# Side-chain changes in a minibinder against a pentapeptide repeat protein

The target was a pentapeptide repeat-containing protein from Cyanobacteriota.

Target sequence: MQRLSREELLTAFRSGRRQFRELDLSGIDLFQENLRGIDLERALLQDAYLPYTNLSQANLREAVLLRSQLGDAQLYDSDLSQADLSAAALMRATMCGCMLQQASLRGSNLDGADLRGADLRGADLRGASLVKANLEGALLQQADLRGCNLFRAVGVALEEGVCDRTTICPDGHRHSL

Starting binder sequence: NAEEYLKEALEQTNFDLDYVFAGLYFDFPKFKSKEDLEAIKEFFNEHSIEDLKNEKAKEEAKKLKEEVEKR

In silico complex, binder last:
Amino acid sequence: MQRLSREELLTAFRSGRRQFRELDLSGIDLFQENLRGIDLERALLQDAYLPYTNLSQANLREAVLLRSQLGDAQLYDSDLSQADLSAAALMRATMCGCMLQQASLRGSNLDGADLRGADLRGADLRGASLVKANLEGALLQQADLRGCNLFRAVGVALEEGVCDRTTICPDGHRHSL
Amino acid sequence: NAEEYLKEALEQTNFDLDYVFAGLYFDFPKFKSKEDLEAIKEFFNEHSIEDLKNEKAKEEAKKLKEEVEKR
């Protein structure tokens, strides 16, 4: 798998290239970069440093974002279907309208994230923290919410997801069996 | 208030100063009180912007420091 440096990626993107599929970008530092509309399908982005990065309308289908830092990133209307976001830091990320179908968000930190209208159907959210996240209009059918912390989350349609007594509901109580 | 904001930011980011300074730069307009300004000045005294690793973060921190010093 080909690897690009930060400077190679940014030079190409600024010159008009949009397709960066299946590249090894593990550990890349793209802090605060504007990559709106970038195509990173199946890219390796584990451990990437992406706070405040603009990835809105990006194609991240099947991307590996394991342990990535995406706090305050802009991801609105991005496609993260089947992406691996396990253990990713996504606190306060703007994720409204995101496609997250079948994504792994296991153990991720989504505290304060804006997930309005996001499609989380079939997503694996086990052990994720969603404290104060906004889930109004989010689709949660078949999403796995066991072990989730949803304290103060807004607009959560819990009845759509898979919950058990390890799920912390928005009121702070454990989900009843 | 700015003091609580900075404390929480340090904890949430595992003391990633580049990230904390970037957040402060973007959120600075929310901090209007004299107490907030003093907490921000103290933060600059406690953490040198020359120790930041990310050049964009360092540039923004310098701009913020100048703005804070004008007040």
């Amino acid at each position: 798998m080909q690897r690009l440096s930060r400077e190679e990626l940014l030079t190409a993107f600024r010159s008009g290239r949009r397709q960066f599929r299946e590249l090894d970008l593990s550990g890349i530092d793209l802090f605060q970069e504007n990559l709106r509309g970038i195509d990173l399908e199946r890219a390796l982005l584990q451990d990437a440093y992406l706070p405040y990065t603009n990835l809105s309308q990006a194609n991240l289908r099947e991307a590996v974002l394991l342990r990535s830092q995406l706090g305050d990133a802009q991801l609105y209307d991005s496609d993260l279907s089947q992406a691996d976001l396990s253990a990713a830091a996504l606190m306060r990320a703007t994720m409204c309208g995101c496609m997250l179908q079948q994504a792994s968000l296991r153990g991720s930190n989504l505290d304060g994230a804006d997930l309005r209208g996001a499609d989380l159907r079939g997503a694996d959210l086990r052990g994720a923290s969603l404290v104060k996240a906004n889930l109004e209009g989010a689709l949660l059918q078949q999403a796995d919410l066991r072990g989730c912390n949803l304290f103060r989350a807004v607009g959560v349609a819990l009845e759509e997801g898979v919950c058990d007594r390890t799920t912390i509901c928005p009121d702070g109580h454990r989900h009843s069996l | 208030n700015a003091e609580e904001y900075l404390k929480e930011a340090l904890e949430q980011t595992n003391f990633d100063l580049d990230y904390v300074f970037a957040g402060l730069y973007f959120d600075f307009p929310k901090f209007k009180s004299k107490e907030d300004l003093e907490a921000i000045k103290e933060f600059f005294n406690e953490h040198s912007i020359e120790d930041l690793k990310n050049e964009k973060a360092k540039e923004e921190a310098k701009k913020l420091k100048e703005e804070v010093e004008k007040r």

None of these binders was made or assayed, so every structure and binding effect here is a computed prediction.

## 1. Y19F, F26Y, N54R and K56Y

Let's begin with Y19F, F26Y, N54R and K56Y, which together were predicted to weaken binding. In the starting binder, Y19 on helix 2 lay against the target's P51, Y52, G71 and D72, with hydrogen bonds to D72, R92 and the G71 backbone. Binder F26 rested on target Q32 and Y52, while N54, in a loop, hydrogen-bonded to target D29. On helix 4, K56 formed a salt bridge with target E33.

The mutant could not be placed reliably on the target. Losing a hydroxyl, an amide and a salt bridge may all have mattered, but we cannot separate their effects. The starting sequence remained our working design, the best so far.

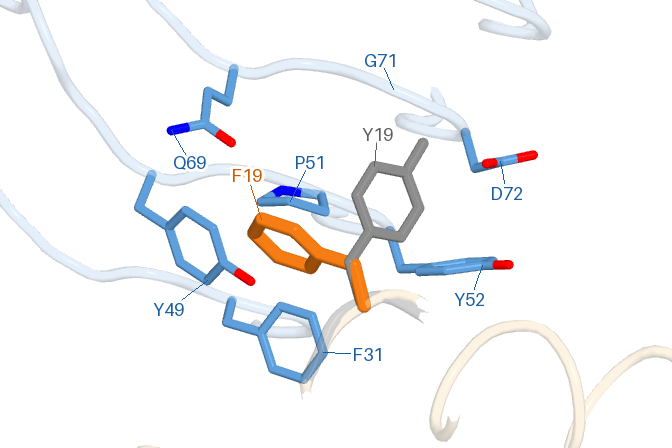
Y19F is overlaid on the earlier pose near target P51, Y52, G71 and D72, with the old side chain gray, the new one orange and target residues blue. Here and below, any dashes link polar atoms that lie close in one sampled model; the text counts only contacts that most of the models share.

## 2. Y19R

Y19R alone was also predicted to weaken binding. You might expect arginine to suit the target's acidic D72, but no dependable pose emerged. A flexible, charged chain was probably a poor replacement for a flat ring lying across target P51 and Y52. We kept the tyrosine.

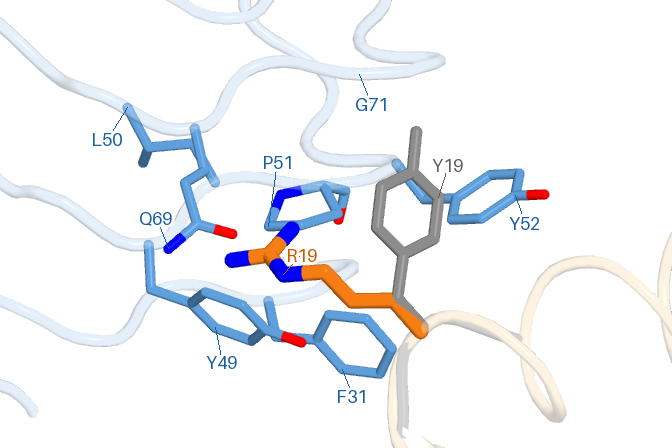
Y19R is overlaid on the earlier pose beside target Y49, P51, Y52 and G71.

## 3. E60M

Next came E60M, on helix 4, and it was predicted to strengthen binding. The glutamate had hydrogen-bonded to target Q32. Methionine gave up that bond and leaned against Q32 instead, while binder K56 gained contact with target F31.

Why might that trade pay? This stretch of the target includes the acidic D29 and E33, so shedding a negative charge may have helped. This mutant became the working design.

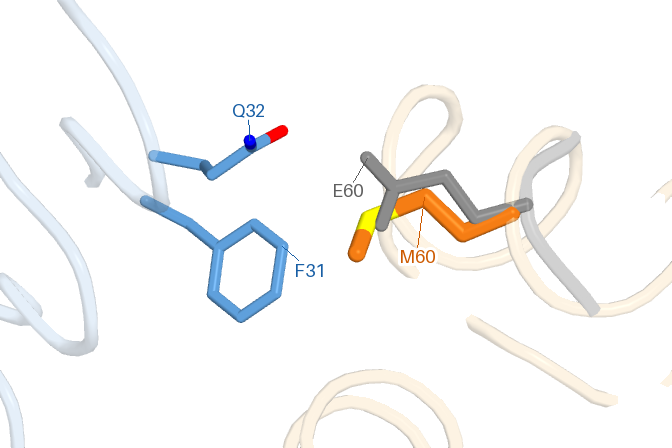
E60M is shown with target F31 and Q32.

## 4. D16T, Y19L, K56H and A57G

Combining D16T, Y19L, K56H and A57G was predicted to weaken binding sharply. Binder D16, in the loop before helix 2, had hydrogen-bonded to target Y49, and A57 had sat against target F31. The mutant shortened the reach of position 16 and removed the methyl at 57, along with the ring of Y19 and the dependable charge of K56. Any of these could have contributed, and without a trustworthy pose we cannot say which. None was kept.

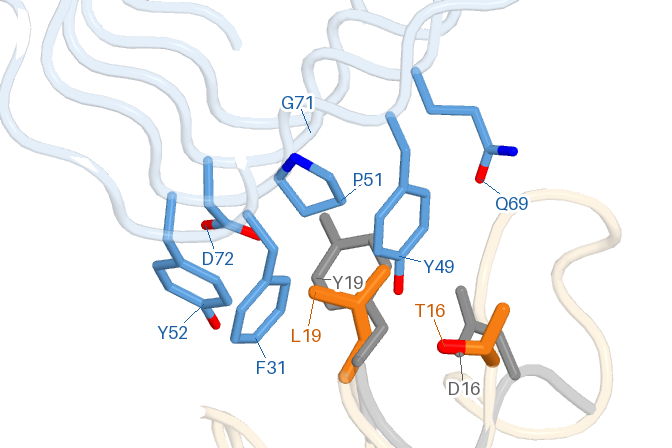
Y19L and D16T are overlaid on the earlier pose near target Y49, P51, Y52 and D72.

## 5. N1S, Y5L, L6I and G23A

N1S, Y5L, L6I and G23A were jointly predicted to strengthen binding. Binder positions 1 and 6 had no steady target contact before or after. The new L5, on helix 1, just grazed target R92, and A23, on helix 2, brushed R92 as well as the Y52 that glycine had skimmed.

The more interesting changes happened nearby. Binder D27 gained a salt bridge with target R92, and binder Q12 switched its hydrogen bond from R92 to target D111. Y19 lost its bonds to R92 and the G71 backbone but held on to D72. Alanine generally steadies a helix better than glycine, which may have helped, though no single substitution can take the credit. All four entered the working design.

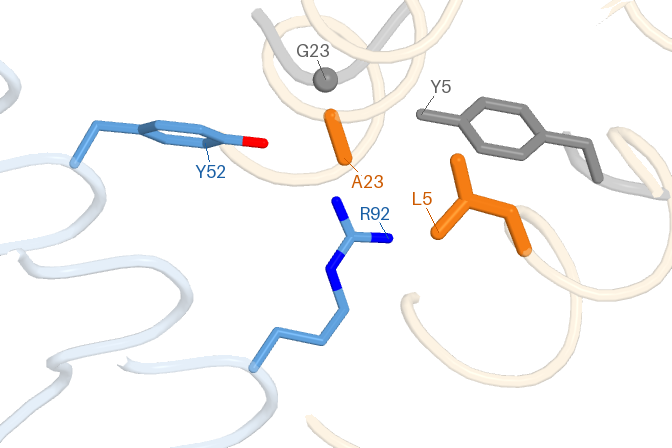
G23A and Y5L are shown with target Y52 and R92.

## 6. Q12V and Y19G

With Q12V and Y19G, binding was predicted to weaken greatly. Binder Q12, on helix 1, had touched target M91 and bonded to D111, a bond that valine's side chain cannot make. Glycine at 19 removed the entire ring that had spanned target P51, Y52, G71, D72 and M91. The pose became uncertain, plausibly because so much contact surface had gone, and the pair was dropped.

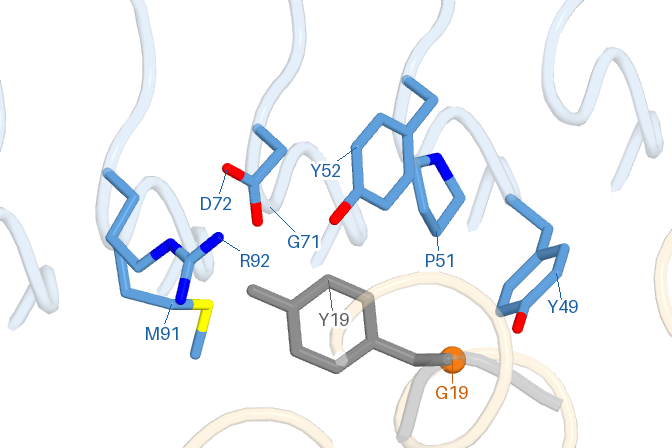
Y19G is overlaid on the earlier pose among target P51, Y52, G71, D72 and M91.

## 7. L5R, Q12Y, D16E and M60R

A large loss of binding was predicted for L5R, Q12Y, D16E and M60R together. Binder L5 had been near target R92, so arginine there risked repulsion. Tyrosine added bulk where Q12 had met target M91, glutamate lengthened the side chain that had bonded to target Y49, and arginine replaced a methionine lying against target F31 and Q32. These remain suspects only, since the mutant had no reliable pose. The working design stood.

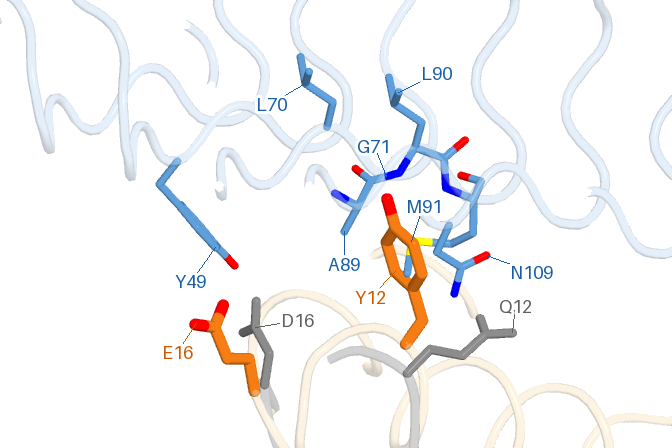
Q12Y and D16E are overlaid on the earlier pose near target Y49, M91 and N109.

## 8. Q12E and A22Y

The pair Q12E and A22Y was predicted to weaken binding severely. Binder A22, on helix 2, had nestled against target F31 and Y52, where a tyrosine may simply have had no room. Meanwhile, glutamate put a negative charge at the position that had bonded to the target's acidic D111. Either could explain why no convincing complex was found, and neither was retained.

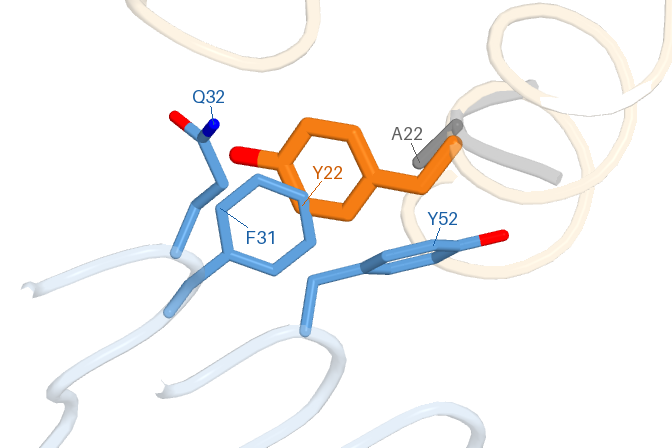
A22Y is overlaid on the earlier pose beside target F31, Q32 and Y52.

## 9. A9L and L24A

A9L and L24A, taken together, were predicted to strengthen binding. Neither binder position had made steady contact with the target. Afterward, L9 on helix 1 lightly touched target M91 and R92, while A24 on helix 2 still made no steady contact.

Such a light touch explains little. Enlarging one side chain while shrinking another may have improved the fit between the binder's own helices, but that is conjecture. Both were carried into the working design.

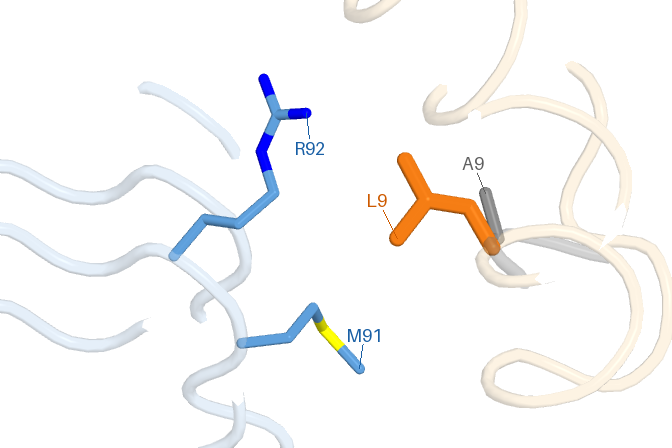
A9L is shown with target M91 and R92.

## 10. A57S

The single substitution A57S was predicted to weaken binding. Serine still sat against target F31, as alanine had. Elsewhere, binder K56 gained contact with target Q32, and binder T13 lost contact with target M91. A hydroxyl is costly to bury without a partner, so the face of F31 probably suited a plain methyl better. Alanine stayed.

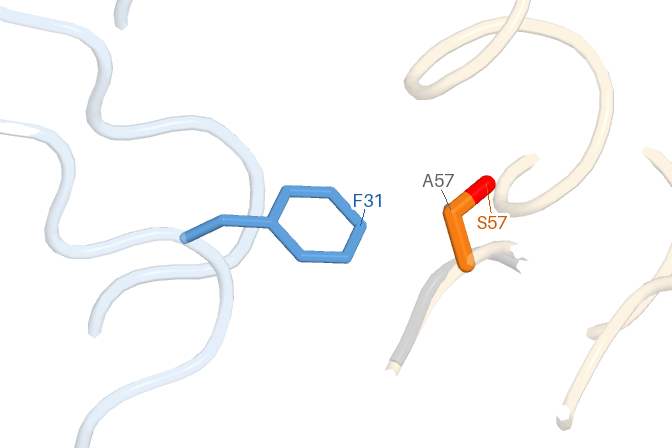
A57S is shown beside target F31.

## 11. L9V and Y19F

For L9V with Y19F, the prediction was much weaker binding. Valine shortened the binder side chain that had skimmed target M91 and R92, and it is also less comfortable in a helix than leucine. Phenylalanine removed the hydroxyl that had bonded to target D72. The modelled pose was too uncertain to tell these effects apart, and the working design was unchanged.

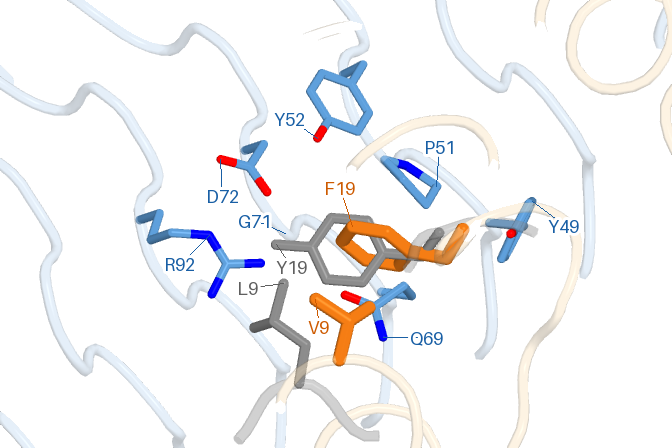
Y19F and L9V are shown with target P51, Y52, D72 and R92.

## 12. M60N

Back on helix 4, M60N was predicted to strengthen binding. Methionine had rested against target F31 and Q32. Asparagine gave up that packing and hydrogen-bonded to Q32, and binder K56 settled against Q32 as well.

Remember that the original glutamate had also bonded to Q32, yet methionine had improved on it. One reading fits both steps: this position benefited from being uncharged, and a neutral amide offered the hydrogen bond without the charge. N60 joined the working design.

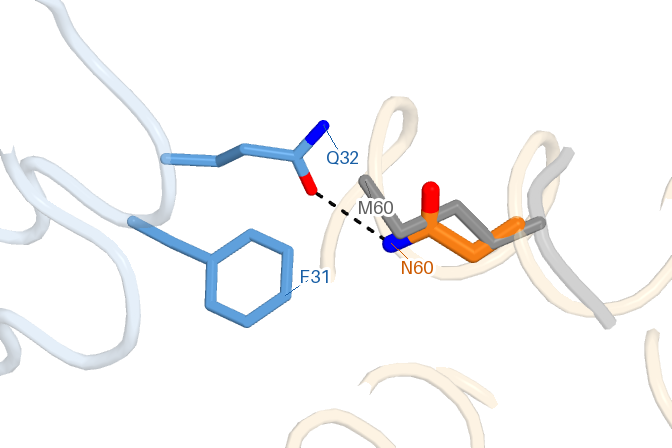
M60N is shown with target F31 and Q32.

## 13. D18K and Y19W

D18K and Y19W were predicted to weaken binding substantially. Binder D18, on helix 2, had only brushed target F31 and Y49, and lysine reversed its charge. Tryptophan kept an aromatic ring at 19, but a wider one, with no hydroxyl to offer target D72. No credible pose remained to show which change mattered more, and both were set aside.

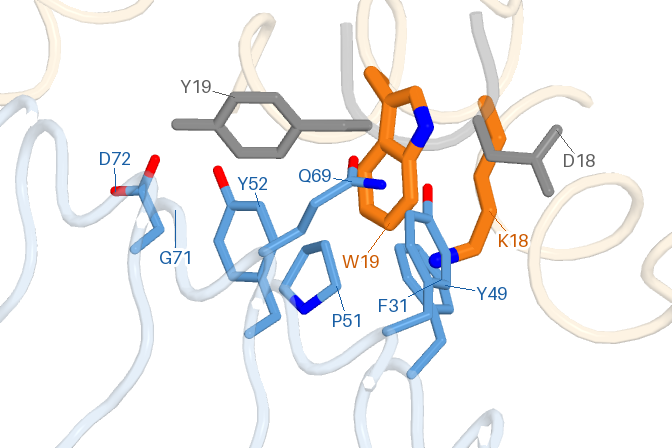
Y19W and D18K are overlaid on the earlier pose near target F31, Y49, Y52 and D72.

## 14. F15G, D18G, A22S and R71K

The set F15G, D18G, A22S and R71K was predicted to weaken binding drastically. The binder's F15 and R71 had made no steady target contact, and D18 only a marginal one. Still, two new glycines could have loosened the region leading into helix 2, and serine put a polar group where A22 had met target F31 and Y52. With the pose unresolved, these were only possibilities. We kept the working design.

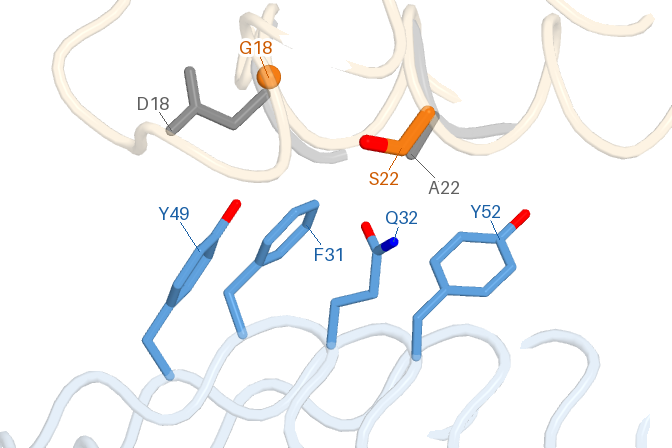
A22S and D18G are overlaid on the earlier pose near target F31, Y49 and Y52.

## 15. A57L

On its own, A57L was predicted to weaken binding by a wide margin. Alanine had fitted against target F31, and with leucine the binder no longer had a well-defined pose. Now compare the serine mutant: serine was small but polar, whereas leucine was nonpolar but large. Together they suggested a tight, hydrophobic spot with room for little more than a methyl. A57 was retained.

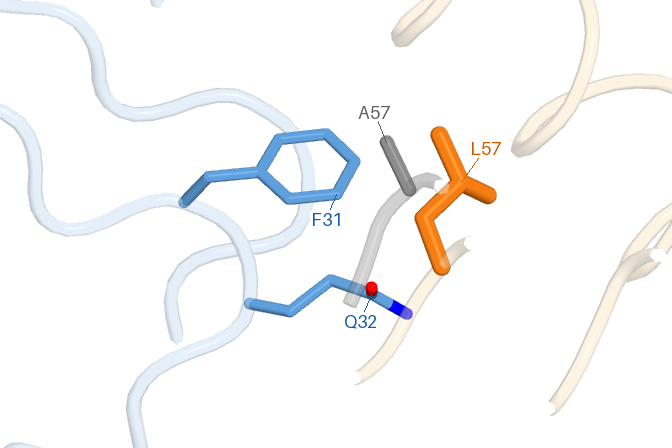
A57L is shown with target F31 and Q32.

## 16. L5R and D18N

Binding was predicted to weaken markedly with L5R and D18N. Here we could inspect the new contacts. Binder N18 lay against target F31 and hydrogen-bonded to Y49, more than aspartate had managed. However, binder R5 pressed against target R92, bringing two positive charges together, and binder A22 lost its contact with F31.

Repulsion and that lost contact may have outweighed the new bond, although neither substitution was tried alone. Both were discarded.

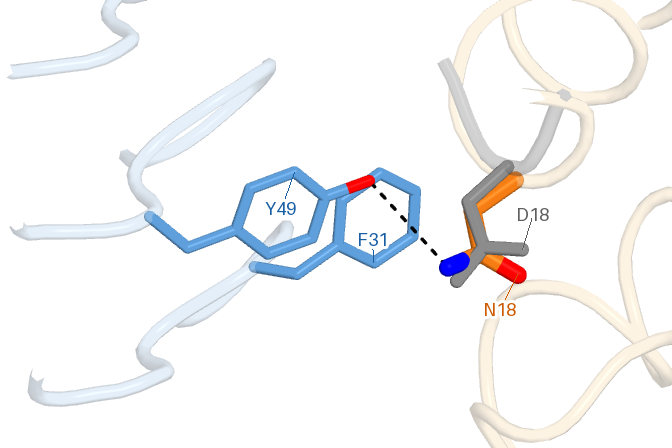
D18N is shown with target F31 and Y49.

## 17. Y19F

Y19F, this time by itself, was predicted to weaken binding greatly. Phenylalanine preserved the ring's contacts with target P51, Y52, G71, D72 and M91, but the hydrogen bond to D72 disappeared.

Notice how clean this comparison was: the side chains differed by one hydroxyl. The likely lesson was that covering the target's D72 required giving its carboxylate a partner. Y19 stayed in the working design.

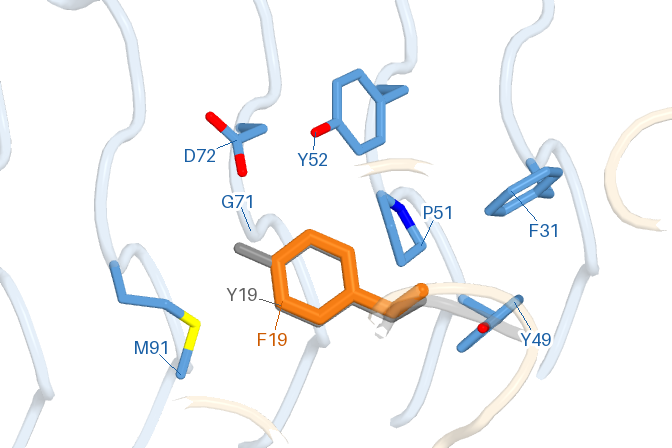
Y19F is shown among target P51, Y52, G71, D72 and M91.

## 18. Y19H and K56H

Y19H together with K56H was predicted to weaken binding heavily. Histidine can donate a hydrogen bond, but at binder position 19 it may have been too short to reach target D72. At 56, a mostly neutral ring replaced a lysine that had lain along target F31 and Q32, bonded to the Q32 backbone and paired with E33. The mutant could not be positioned with any certainty and was not kept.

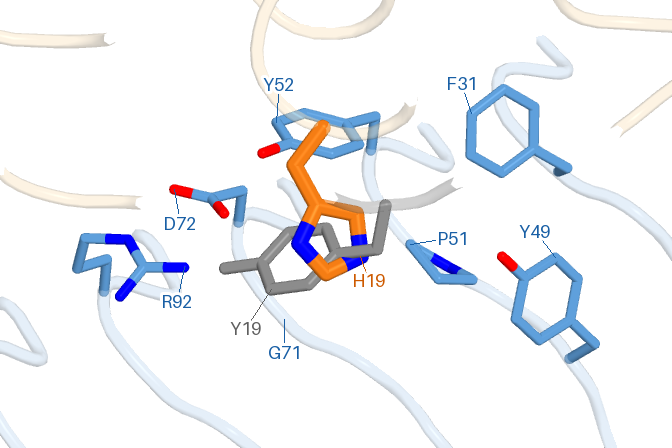
Y19H is overlaid near target P51, Y52, G71 and D72.

## What the predictions favor

The best design overall came from mutant 12. It carried N1S, Y5L, L6I, A9L, G23A, L24A and E60N, had a confidently modelled interface, and was predicted to bind far more strongly than the starting binder.

Final binder sequence: SAEELIKELLEQTNFDLDYVFAAAYFDFPKFKSKEDLEAIKEFFNEHSIEDLKNEKAKENAKKLKEEVEKR

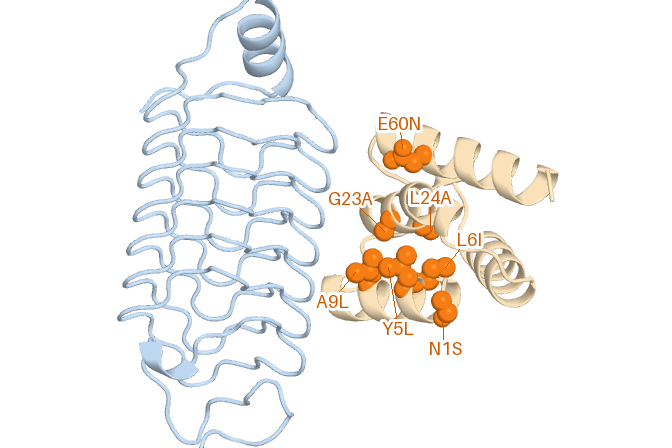
The whole final complex is shown with the target pale blue, the binder pale orange and side chains that differ from the start as orange spheres.

So what did this target want? Above all, the predictions favored tyrosine at binder position 19, with its ring across target P51, Y52, G71 and M91 and its hydroxyl bonded to D72. Around target F31, they favored alanine at binder position 57 and probably at 22, which was only changed alongside other positions. At 60, they favored a neutral side chain, with asparagine bonding to target Q32 doing best.

The rest of the modelled interface was retained without being tested one position at a time. Binder K56 and D27 supplied opposite charges to target E33 and R92, and binder D16 and N54 hydrogen-bonded to target Y49 and D29. Binder F26 covered target Q32 and Y52, and binder T13 met target M91.

The predictions argued against replacing Y19, even with phenylalanine, and against adding bulk or polarity at 57. More tentatively, they argued against bulk or polarity at 22, an acidic side chain at 60, and a positive charge at binder position 5 beside the target's R92.